# Antibody variants against the glycine cleavage system H protein

The target was the lipoyl-binding domain of the glycine cleavage system H protein from Porphyromonas gingivalis.

Target sequence: VVFIGITDYAQGELGEIVYVDVTTEGETLEADEVFGSIEAVKTVSDLMMPIAGEVLEVNPDLEEQPELVNSDPYGAGWIIKVK

Starting antibody Fv: VH: EVQLVESGGGLVQPGGSLRLSCAASGFTLSKYNMNWVRQAPGKGLEWVGEIRIYRRDGTTHYAESVKGRFTISRDDSKNSLYLQMNSLKTEDTAVYYCARLKVTVYIGGPFARYFDPWGQGTTVTVSS VL: DIVMTQTPLSLSVTPGQPASISCKSSQSLVSSNGYTYLNWVLQKPGQSPQRLIYEVSNRFSGVPDRFSGSGSGTDFTLKISRVEAEDVGVYYCMQALDLYTFGQGTKLEIK

Structure prediction before any mutation:
Amino acid sequence: VVFIGITDYAQGELGEIVYVDVTTEGETLEADEVFGSIEAVKTVSDLMMPIAGEVLEVNPDLEEQPELVNSDPYGAGWIIKVK
Amino acid sequence: EVQLVESGGGLVQPGGSLRLSCAASGFTLSKYNMNWVRQAPGKGLEWVGEIRIYRRDGTTHYAESVKGRFTISRDDSKNSLYLQMNSLKTEDTAVYYCARLKVTVYIGGPFARYFDPWGQGTTVTVSS
Amino acid sequence: DIVMTQTPLSLSVTPGQPASISCKSSQSLVSSNGYTYLNWVLQKPGQSPQRLIYEVSNRFSGVPDRFSGSGSGTDFTLKISRVEAEDVGVYYCMQALDLYTFGQGTKLEIK
Repeated sequence: VVFIGITDYAQGELGEIVYVDVTTEGETLEADEVFGSIEAVKTVSDLMMPIAGEVLEVNPDLEEQPELVNSDPYGAGWIIKVK
Repeated sequence: EVQLVESGGGLVQPGGSLRLSCAASGFTLSKYNMNWVRQAPGKGLEWVGEIRIYRRDGTTHYAESVKGRFTISRDDSKNSLYLQMNSLKTEDTAVYYCARLKVTVYIGGPFARYFDPWGQGTTVTVSS
Repeated sequence: DIVMTQTPLSLSVTPGQPASISCKSSQSLVSSNGYTYLNWVLQKPGQSPQRLIYEVSNRFSGVPDRFSGSGSGTDFTLKISRVEAEDVGVYYCMQALDLYTFGQGTKLEIK
């Protein structure tokens, strides 16, 4: 089981994140397949699987606090849990 | 299927005006930065301008060659992008493409900014 | 404005032989977060432009592995290891760091 989130560099490129949309919980996806999207003030971006796996859980805190992806990308700002 | 279809091209005299349309399907146009790119006969691609996503209001940017003469707008209810071209010159003769700016984050990898999709293009001829 | 300069502007290649296209930018294409915004775009005869390579060296899905990109900063190269008939068209480098600028294009033909 691994936790997947974006890097500090990527959150910097995106800017302020206002919404994280992941509807793939429970699905098995291939590497480079879209697992969700991020809405930032400047743009909407797809998020691509880094490895094949099953999306076990989506971070529930991101619904009310999407800015965790900006402020704590390697910690509380995780996005999906994958097997 | 994600698709862009341009229309409204035609023959127009120098100094005239023309309005191009770009209909989007398979995605919500207002969530993406949208662009116009043109290609004069036998020449390369030239970026014309962009309209950025509307979170508060849209921001537009234009190539110097068209600034003040061209205006990009969109109509969210029709999921459509527009290019209003005024004071047309013969050097504006080109195929005009609309294109969506796509941003893709590969976790732990590259960060892509690229145009996808492109429309099929619509031809504008400015000639006496 | 970032200027993109391609060489050569035209290539005529025997099928099965390699091809190489150079692209130089007037400024570094590296963002403050370390991403390099250099893309390659292909326009086949009579078609709209299509995506080929993003961030210097990464092929889009469906792009054959005979295409490869390399380079850094201001100097970039697209290589085709074994040119096939379907590869004919005009290749453009494109920067996406500060708005968007295309190179002049390189027309690839089969001889």

All structures and effects on binding described here came from computation, so they are plausible estimates rather than measurements.

## 1. L:Y37R

In this binder, L:Y37R sharply reduced predicted binding. (H: and L: mark the antibody's heavy and light chains, target residues have no prefix, and each chain is numbered sequentially.)

L:Tyr37, in CDR-L1, lay against Glu13 on a target helix and hydrogen-bonded to it. Arginine can pair with glutamate, yet this variant yielded no reliable complex. A long, flexible side chain may have been a poor substitute for the flat ring. The starting design remained the incumbent, the best design so far.

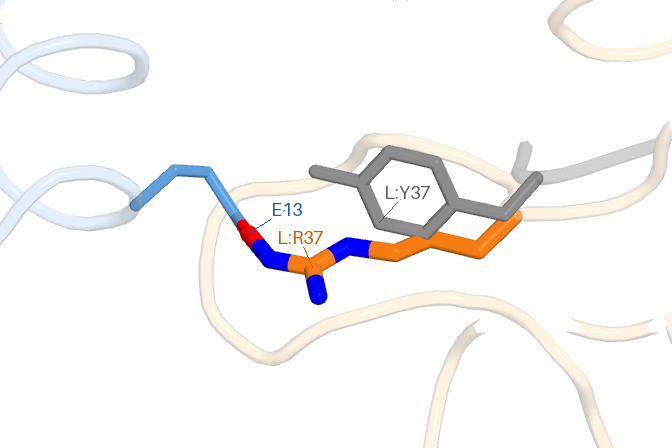
L:Y37R is shown beside Glu13, with the old side chain in gray, the new one in orange and the target in blue. Only one of the repeated predictions is pictured each time, with dashes for its possible hydrogen bonds; only those that persist from model to model count as bonds in the text.

## 2. H:F111L

H:F111L was evaluated for its effect on binding, and the prediction was strongly unfavorable. H:Phe111, in CDR-H3, had covered the helix residues Ala10, Glu13 and Leu14. With leucine, the antibody could not be placed with confidence. Both residues are hydrophobic, so the breadth of the aromatic ring probably mattered.

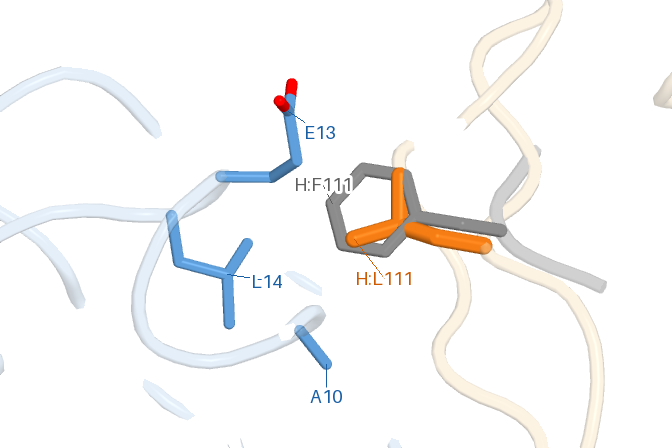
H:F111L is shown with target residues Ala10, Glu13 and Leu14.

## 3. H:I107F

After H:I107F, the binder showed a large loss in predicted affinity relative to the incumbent. H:Ile107, in CDR-H3, had nestled among Ile4, Gly5, Ile6, Phe35 and Pro50, a nonpolar patch of strand and loop residues. No dependable binding arrangement emerged for the variant, perhaps because a rigid ring could not fit where the smaller, branched isoleucine did.

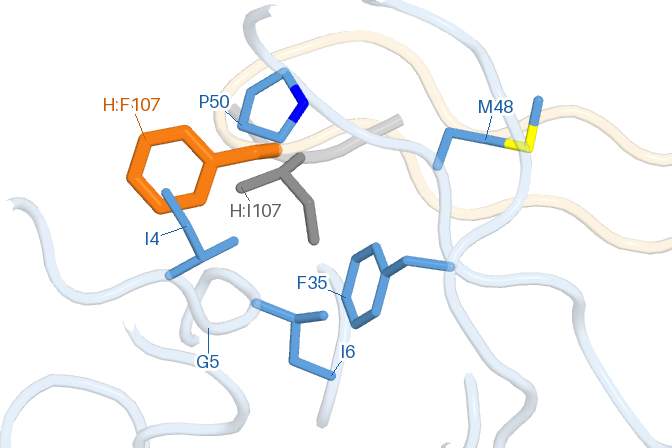
H:I107F appears among target residues Ile4, Gly5, Ile6, Phe35, Met48 and Pro50.

## 4. H:V103L

H:V103L seemed to diminish modelled affinity severely. H:Val103, in CDR-H3, had rested against Thr43 and Ser45 on a target strand, while its backbone hydrogen-bonded to Ser45 and to the backbone of Asp46. Such pairing holds two chains close, and leucine's longer reach may have disturbed it, though the variant's structure was too uncertain to tell.

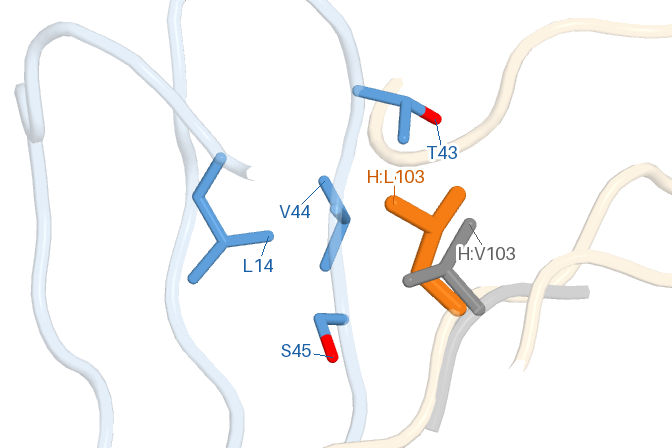
H:V103L is shown near target residues Leu14, Thr43, Val44 and Ser45.

## 5. H:G108L

Applied to this binder, H:G108L was predicted to be detrimental to binding. This CDR-H3 position only grazed Thr7, whether as glycine or leucine. Elsewhere, H:Arg56 gained contact with Lys42, but the neighboring H:Ile107 lost touch with Phe35. Glycine permits backbone shapes that other residues resist, so replacing it may have shifted the loop.

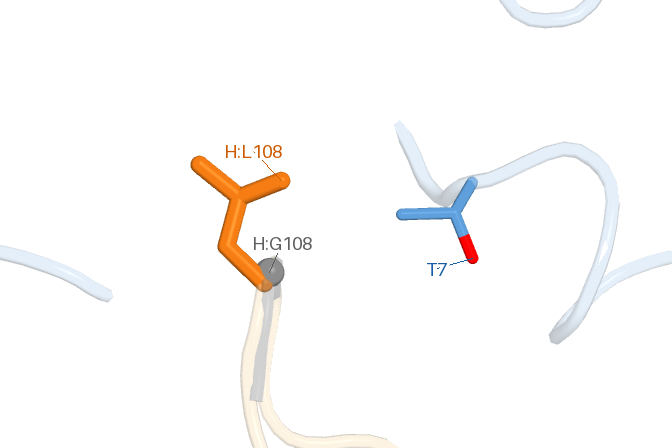
H:G108L is shown next to target residue Thr7.

## 6. H:F111L + L:S31H

Carrying H:F111L + L:S31H, the binder fell far short of the incumbent in predicted binding. The pair replaced the ring over Ala10, Glu13 and Leu14 as well as a CDR-L1 serine that hydrogen-bonded to Glu13. No trustworthy complex resulted. Since H:F111L had already done badly alone, the histidine's own effect remained unknown.

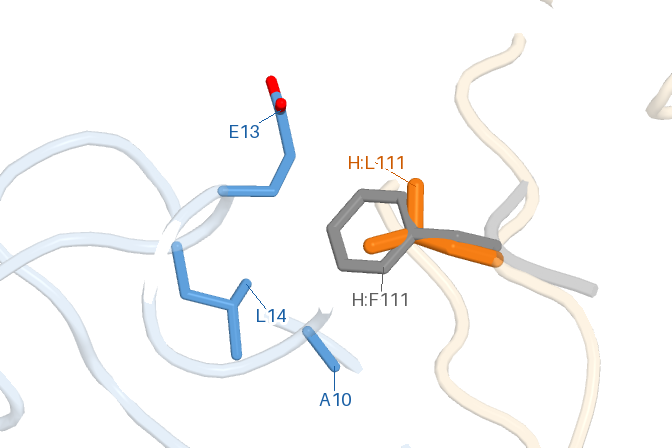
The H:F111L mutation of this pair appears with target residues Ala10, Glu13 and Leu14.

## 7. L:S31K

In this binder, L:S31K greatly reduced computed binding. The small hydroxyl-bearing side chain of L:Ser31 had hydrogen-bonded to Glu13, and with lysine the binding geometry became uncertain. As with L:Y37R, a positive charge near the glutamate was not enough. Lysine may simply have been too long for a site that serine could reach.

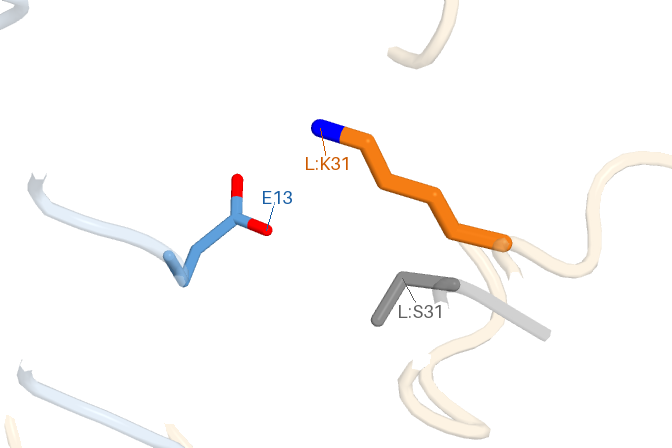
L:S31K is shown beside target residue Glu13.

## 8. H:Y106S

When H:Y106S was evaluated for binding, the computed verdict was heavily unfavorable. H:Tyr106, in CDR-H3, had leaned on Asp32 and Met48. Serine kept a hydroxyl but gave up the ring, and with it probably the reach and surface needed to cover the methionine. There was no reliable structure in which to check this.

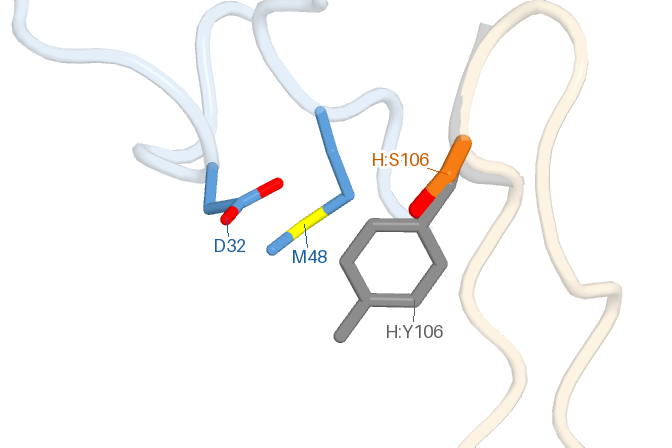
H:Y106S is shown with target residues Asp32 and Met48.

## 9. H:I53V + H:V103A

After H:I53V + H:V103A, expected affinity dropped far below the incumbent's. H:Ile53, in CDR-H2, had touched Lys42 and Thr43, while H:Val103 met Thr43 and Ser45. Shortening both side chains may have left this stretch poorly covered. The complex could not be modelled confidently, and neither mutation could be blamed individually.

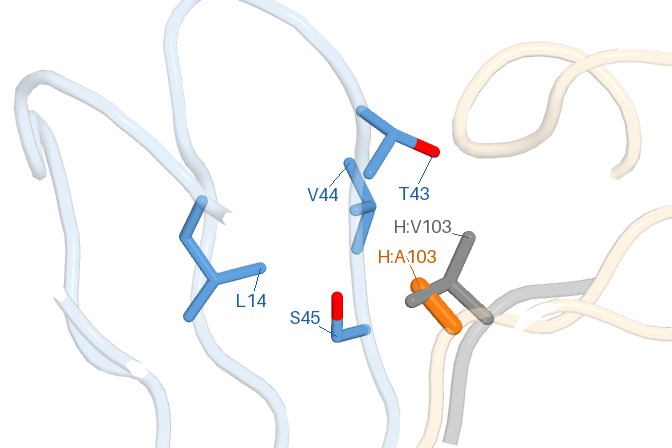
The H:V103A mutation of this pair appears with target residues Leu14, Thr43, Val44 and Ser45.

## 10. H:I53N

H:I53N seemed to enhance predicted affinity greatly. Where isoleucine had merely rested against Lys42 and Thr43, asparagine hydrogen-bonded to the backbone of Val41 and Lys42. Loops often expose backbone groups that need polar partners, which likely explains why an amide suited this spot better than a hydrocarbon.

Contacts also appeared elsewhere: H:Tyr32 met Val44, H:Arg56 met Lys42, and the backbone of H:Val105 hydrogen-bonded to Ser45. This variant became the incumbent, and H:I53N was carried forward.

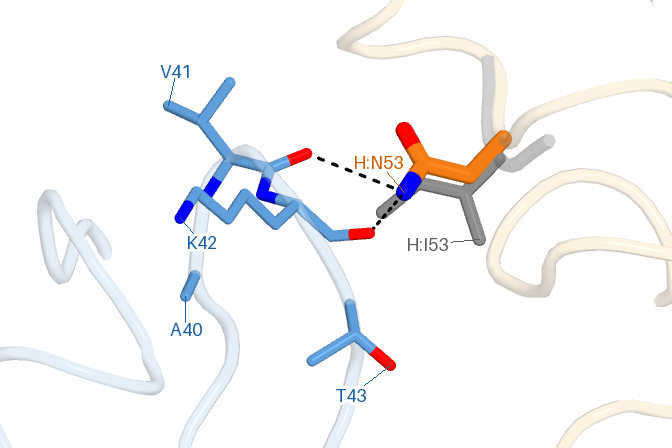
H:I53N is shown with target residues Ala40, Val41, Lys42 and Thr43.

## 11. H:V103A + H:I107H

Applied to the new incumbent, H:V103A + H:I107H was predicted to be highly detrimental to binding. Alanine offered less surface to Thr43 and Ser45, while histidine put a polar ring at the position that had faced Ile4, Ile6, Phe35 and Pro50. Either could have hurt, and the variant gave no credible complex to inspect.

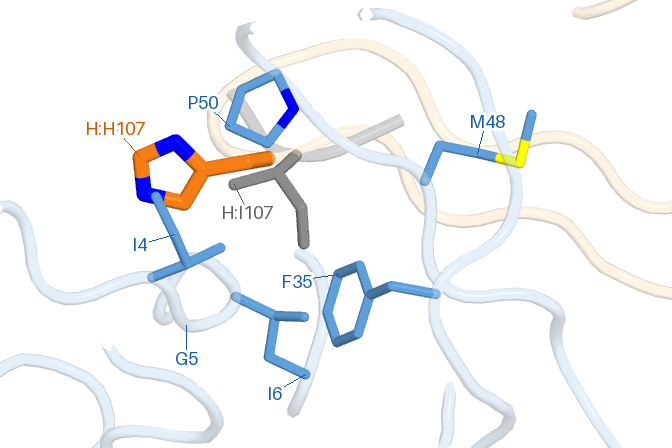
The H:I107H mutation of this pair appears among target residues Ile4, Gly5, Ile6, Phe35, Met48 and Pro50.

## 12. H:V103K

The binder carrying H:V103K badly underperformed the incumbent in modelled binding. A long, charged side chain replaced the compact valine beside Thr43 and Ser45, leaving the antibody's placement unresolved. Together with H:V103L, this suggested a need for valine's small, beta-branched shape, which favors the extended backbone used in strand pairing.

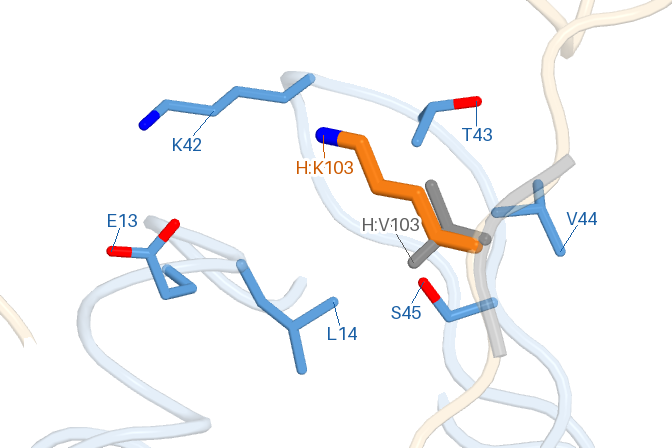
H:V103K is shown near target residues Glu13, Leu14 and Lys42 through Ser45.

## 13. H:V103I + H:V105W

In this binder, H:V103I + H:V105W cut predicted binding steeply. H:Val105, in CDR-H3, had contacted Leu14 and Leu47 while pairing its backbone with those of Asp46 and Met48. Tryptophan may have pried that pairing apart, and H:Ile103 added bulk at the position beside Thr43 and Ser45. No convincing complex was obtained, and the two effects could not be separated.

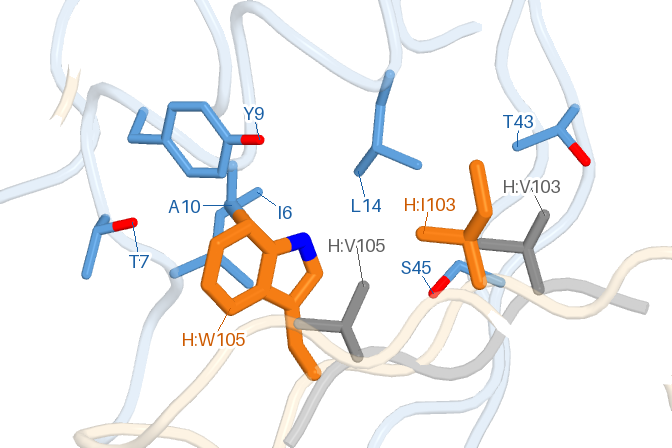
H:V103I + H:V105W is shown with target residues including Ile6, Ala10, Leu14, Thr43 and Ser45.

## 14. H:V105F

H:V105F was evaluated next, and its predicted effect on binding was very unfavorable. The bound structure was again uncertain, but this time a single mutation was responsible. The space valine occupied between Leu14 on the helix and Leu47 on the strand was apparently too tight for an aromatic ring, however hydrophobic.

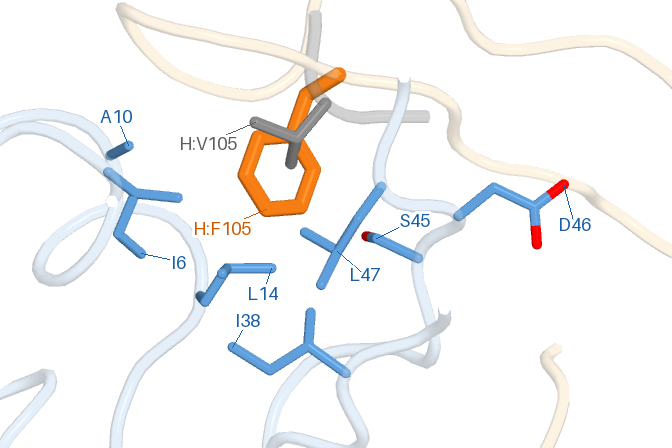
H:V105F appears among target residues Ile6, Ala10, Leu14, Ile38 and Ser45 through Leu47.

## 15. H:V105I + L:Y37F

After H:V105I + L:Y37F, the binder showed a gain in predicted affinity over the incumbent. H:Ile105 kept the contacts with Leu14 and Leu47 and the backbone pairing with Asp46 and Met48. It also reached Ile6 and Ala10, and traded the hydrogen bond to Ser45 for simple contact. One extra carbon on a beta-branched side chain plausibly filled spare room.

L:Phe37 lost the hydrogen bond to Glu13 but still lay against it, suggesting that the ring mattered more than the hydroxyl. Neither mutation was tested alone, so the credit went to the pair, and both joined H:I53N in the new incumbent.

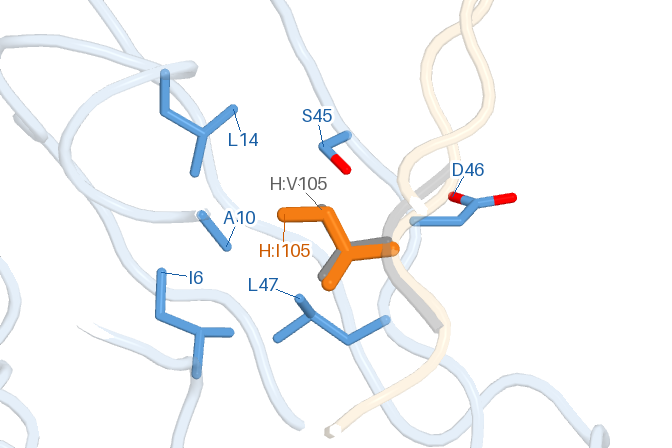
The H:V105I mutation of this pair appears with target residues Ile6, Ala10, Leu14 and Ser45 through Leu47.

## 16. H:R56E

H:R56E seemed to enhance computed affinity. At this CDR-H2 position, arginine and glutamate both touched Val41 and Lys42, so the contacts did not explain the gain. A negative charge may have been more comfortable near Lys42, although no salt bridge appeared. The mutation was kept.

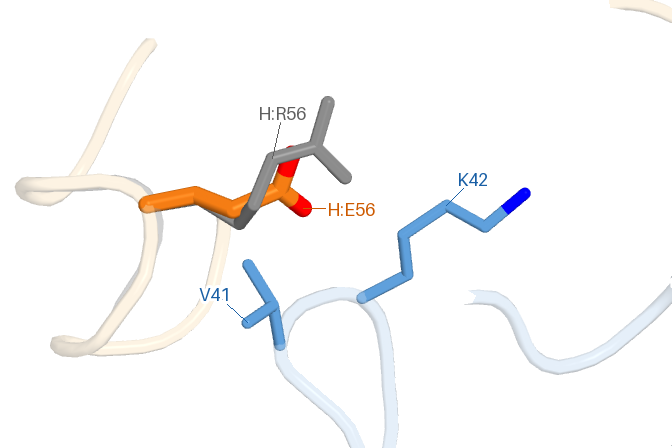
H:R56E is shown beside target residues Val41 and Lys42.

## The final design

The best design combined H:I53N + H:R56E + H:V105I + L:Y37F. Its interface was modelled confidently, and it was predicted to bind far better than the start.

Final sequences: VH: EVQLVESGGGLVQPGGSLRLSCAASGFTLSKYNMNWVRQAPGKGLEWVGEIRNYREDGTTHYAESVKGRFTISRDDSKNSLYLQMNSLKTEDTAVYYCARLKVTIYIGGPFARYFDPWGQGTTVTVSS VL: DIVMTQTPLSLSVTPGQPASISCKSSQSLVSSNGYTFLNWVLQKPGQSPQRLIYEVSNRFSGVPDRFSGSGSGTDFTLKISRVEAEDVGVYYCMQALDLYTFGQGTKLEIK

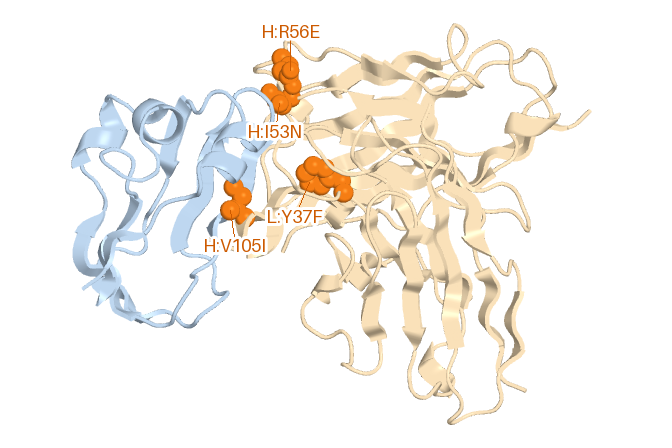
The whole final complex is shown with the target in pale blue, the binder in pale orange and the side chains that differ from the start as orange spheres.

## What this target wants from a binder

The predictions favored a CDR-H3 that paired its backbone with the target strand at Asp46 and Met48 and carried closely fitted side chains. That meant valine at H:103, isoleucine at H:105 and H:107, aromatic rings at H:106 and H:111, and glycine at H:108.

At the Val41–Lys42 loop, they favored a small hydrogen-bonding amide at H:53 and glutamate over arginine at H:56. Around Glu13, they favored serine at L:31 and an aromatic ring at L:37. Other contacts persisted but were never varied: L:Asn33 and L:Tyr35 along the helix, and salt bridges from H:Lys31 and H:Arg55 to Glu39 and from H:Lys102 to Asp46.

The predictions argued against aromatic bulk at H:105 or H:107, longer side chains at H:103, leucine at H:108, removing the rings at H:106 or H:111, and long positive residues at L:31 or L:37.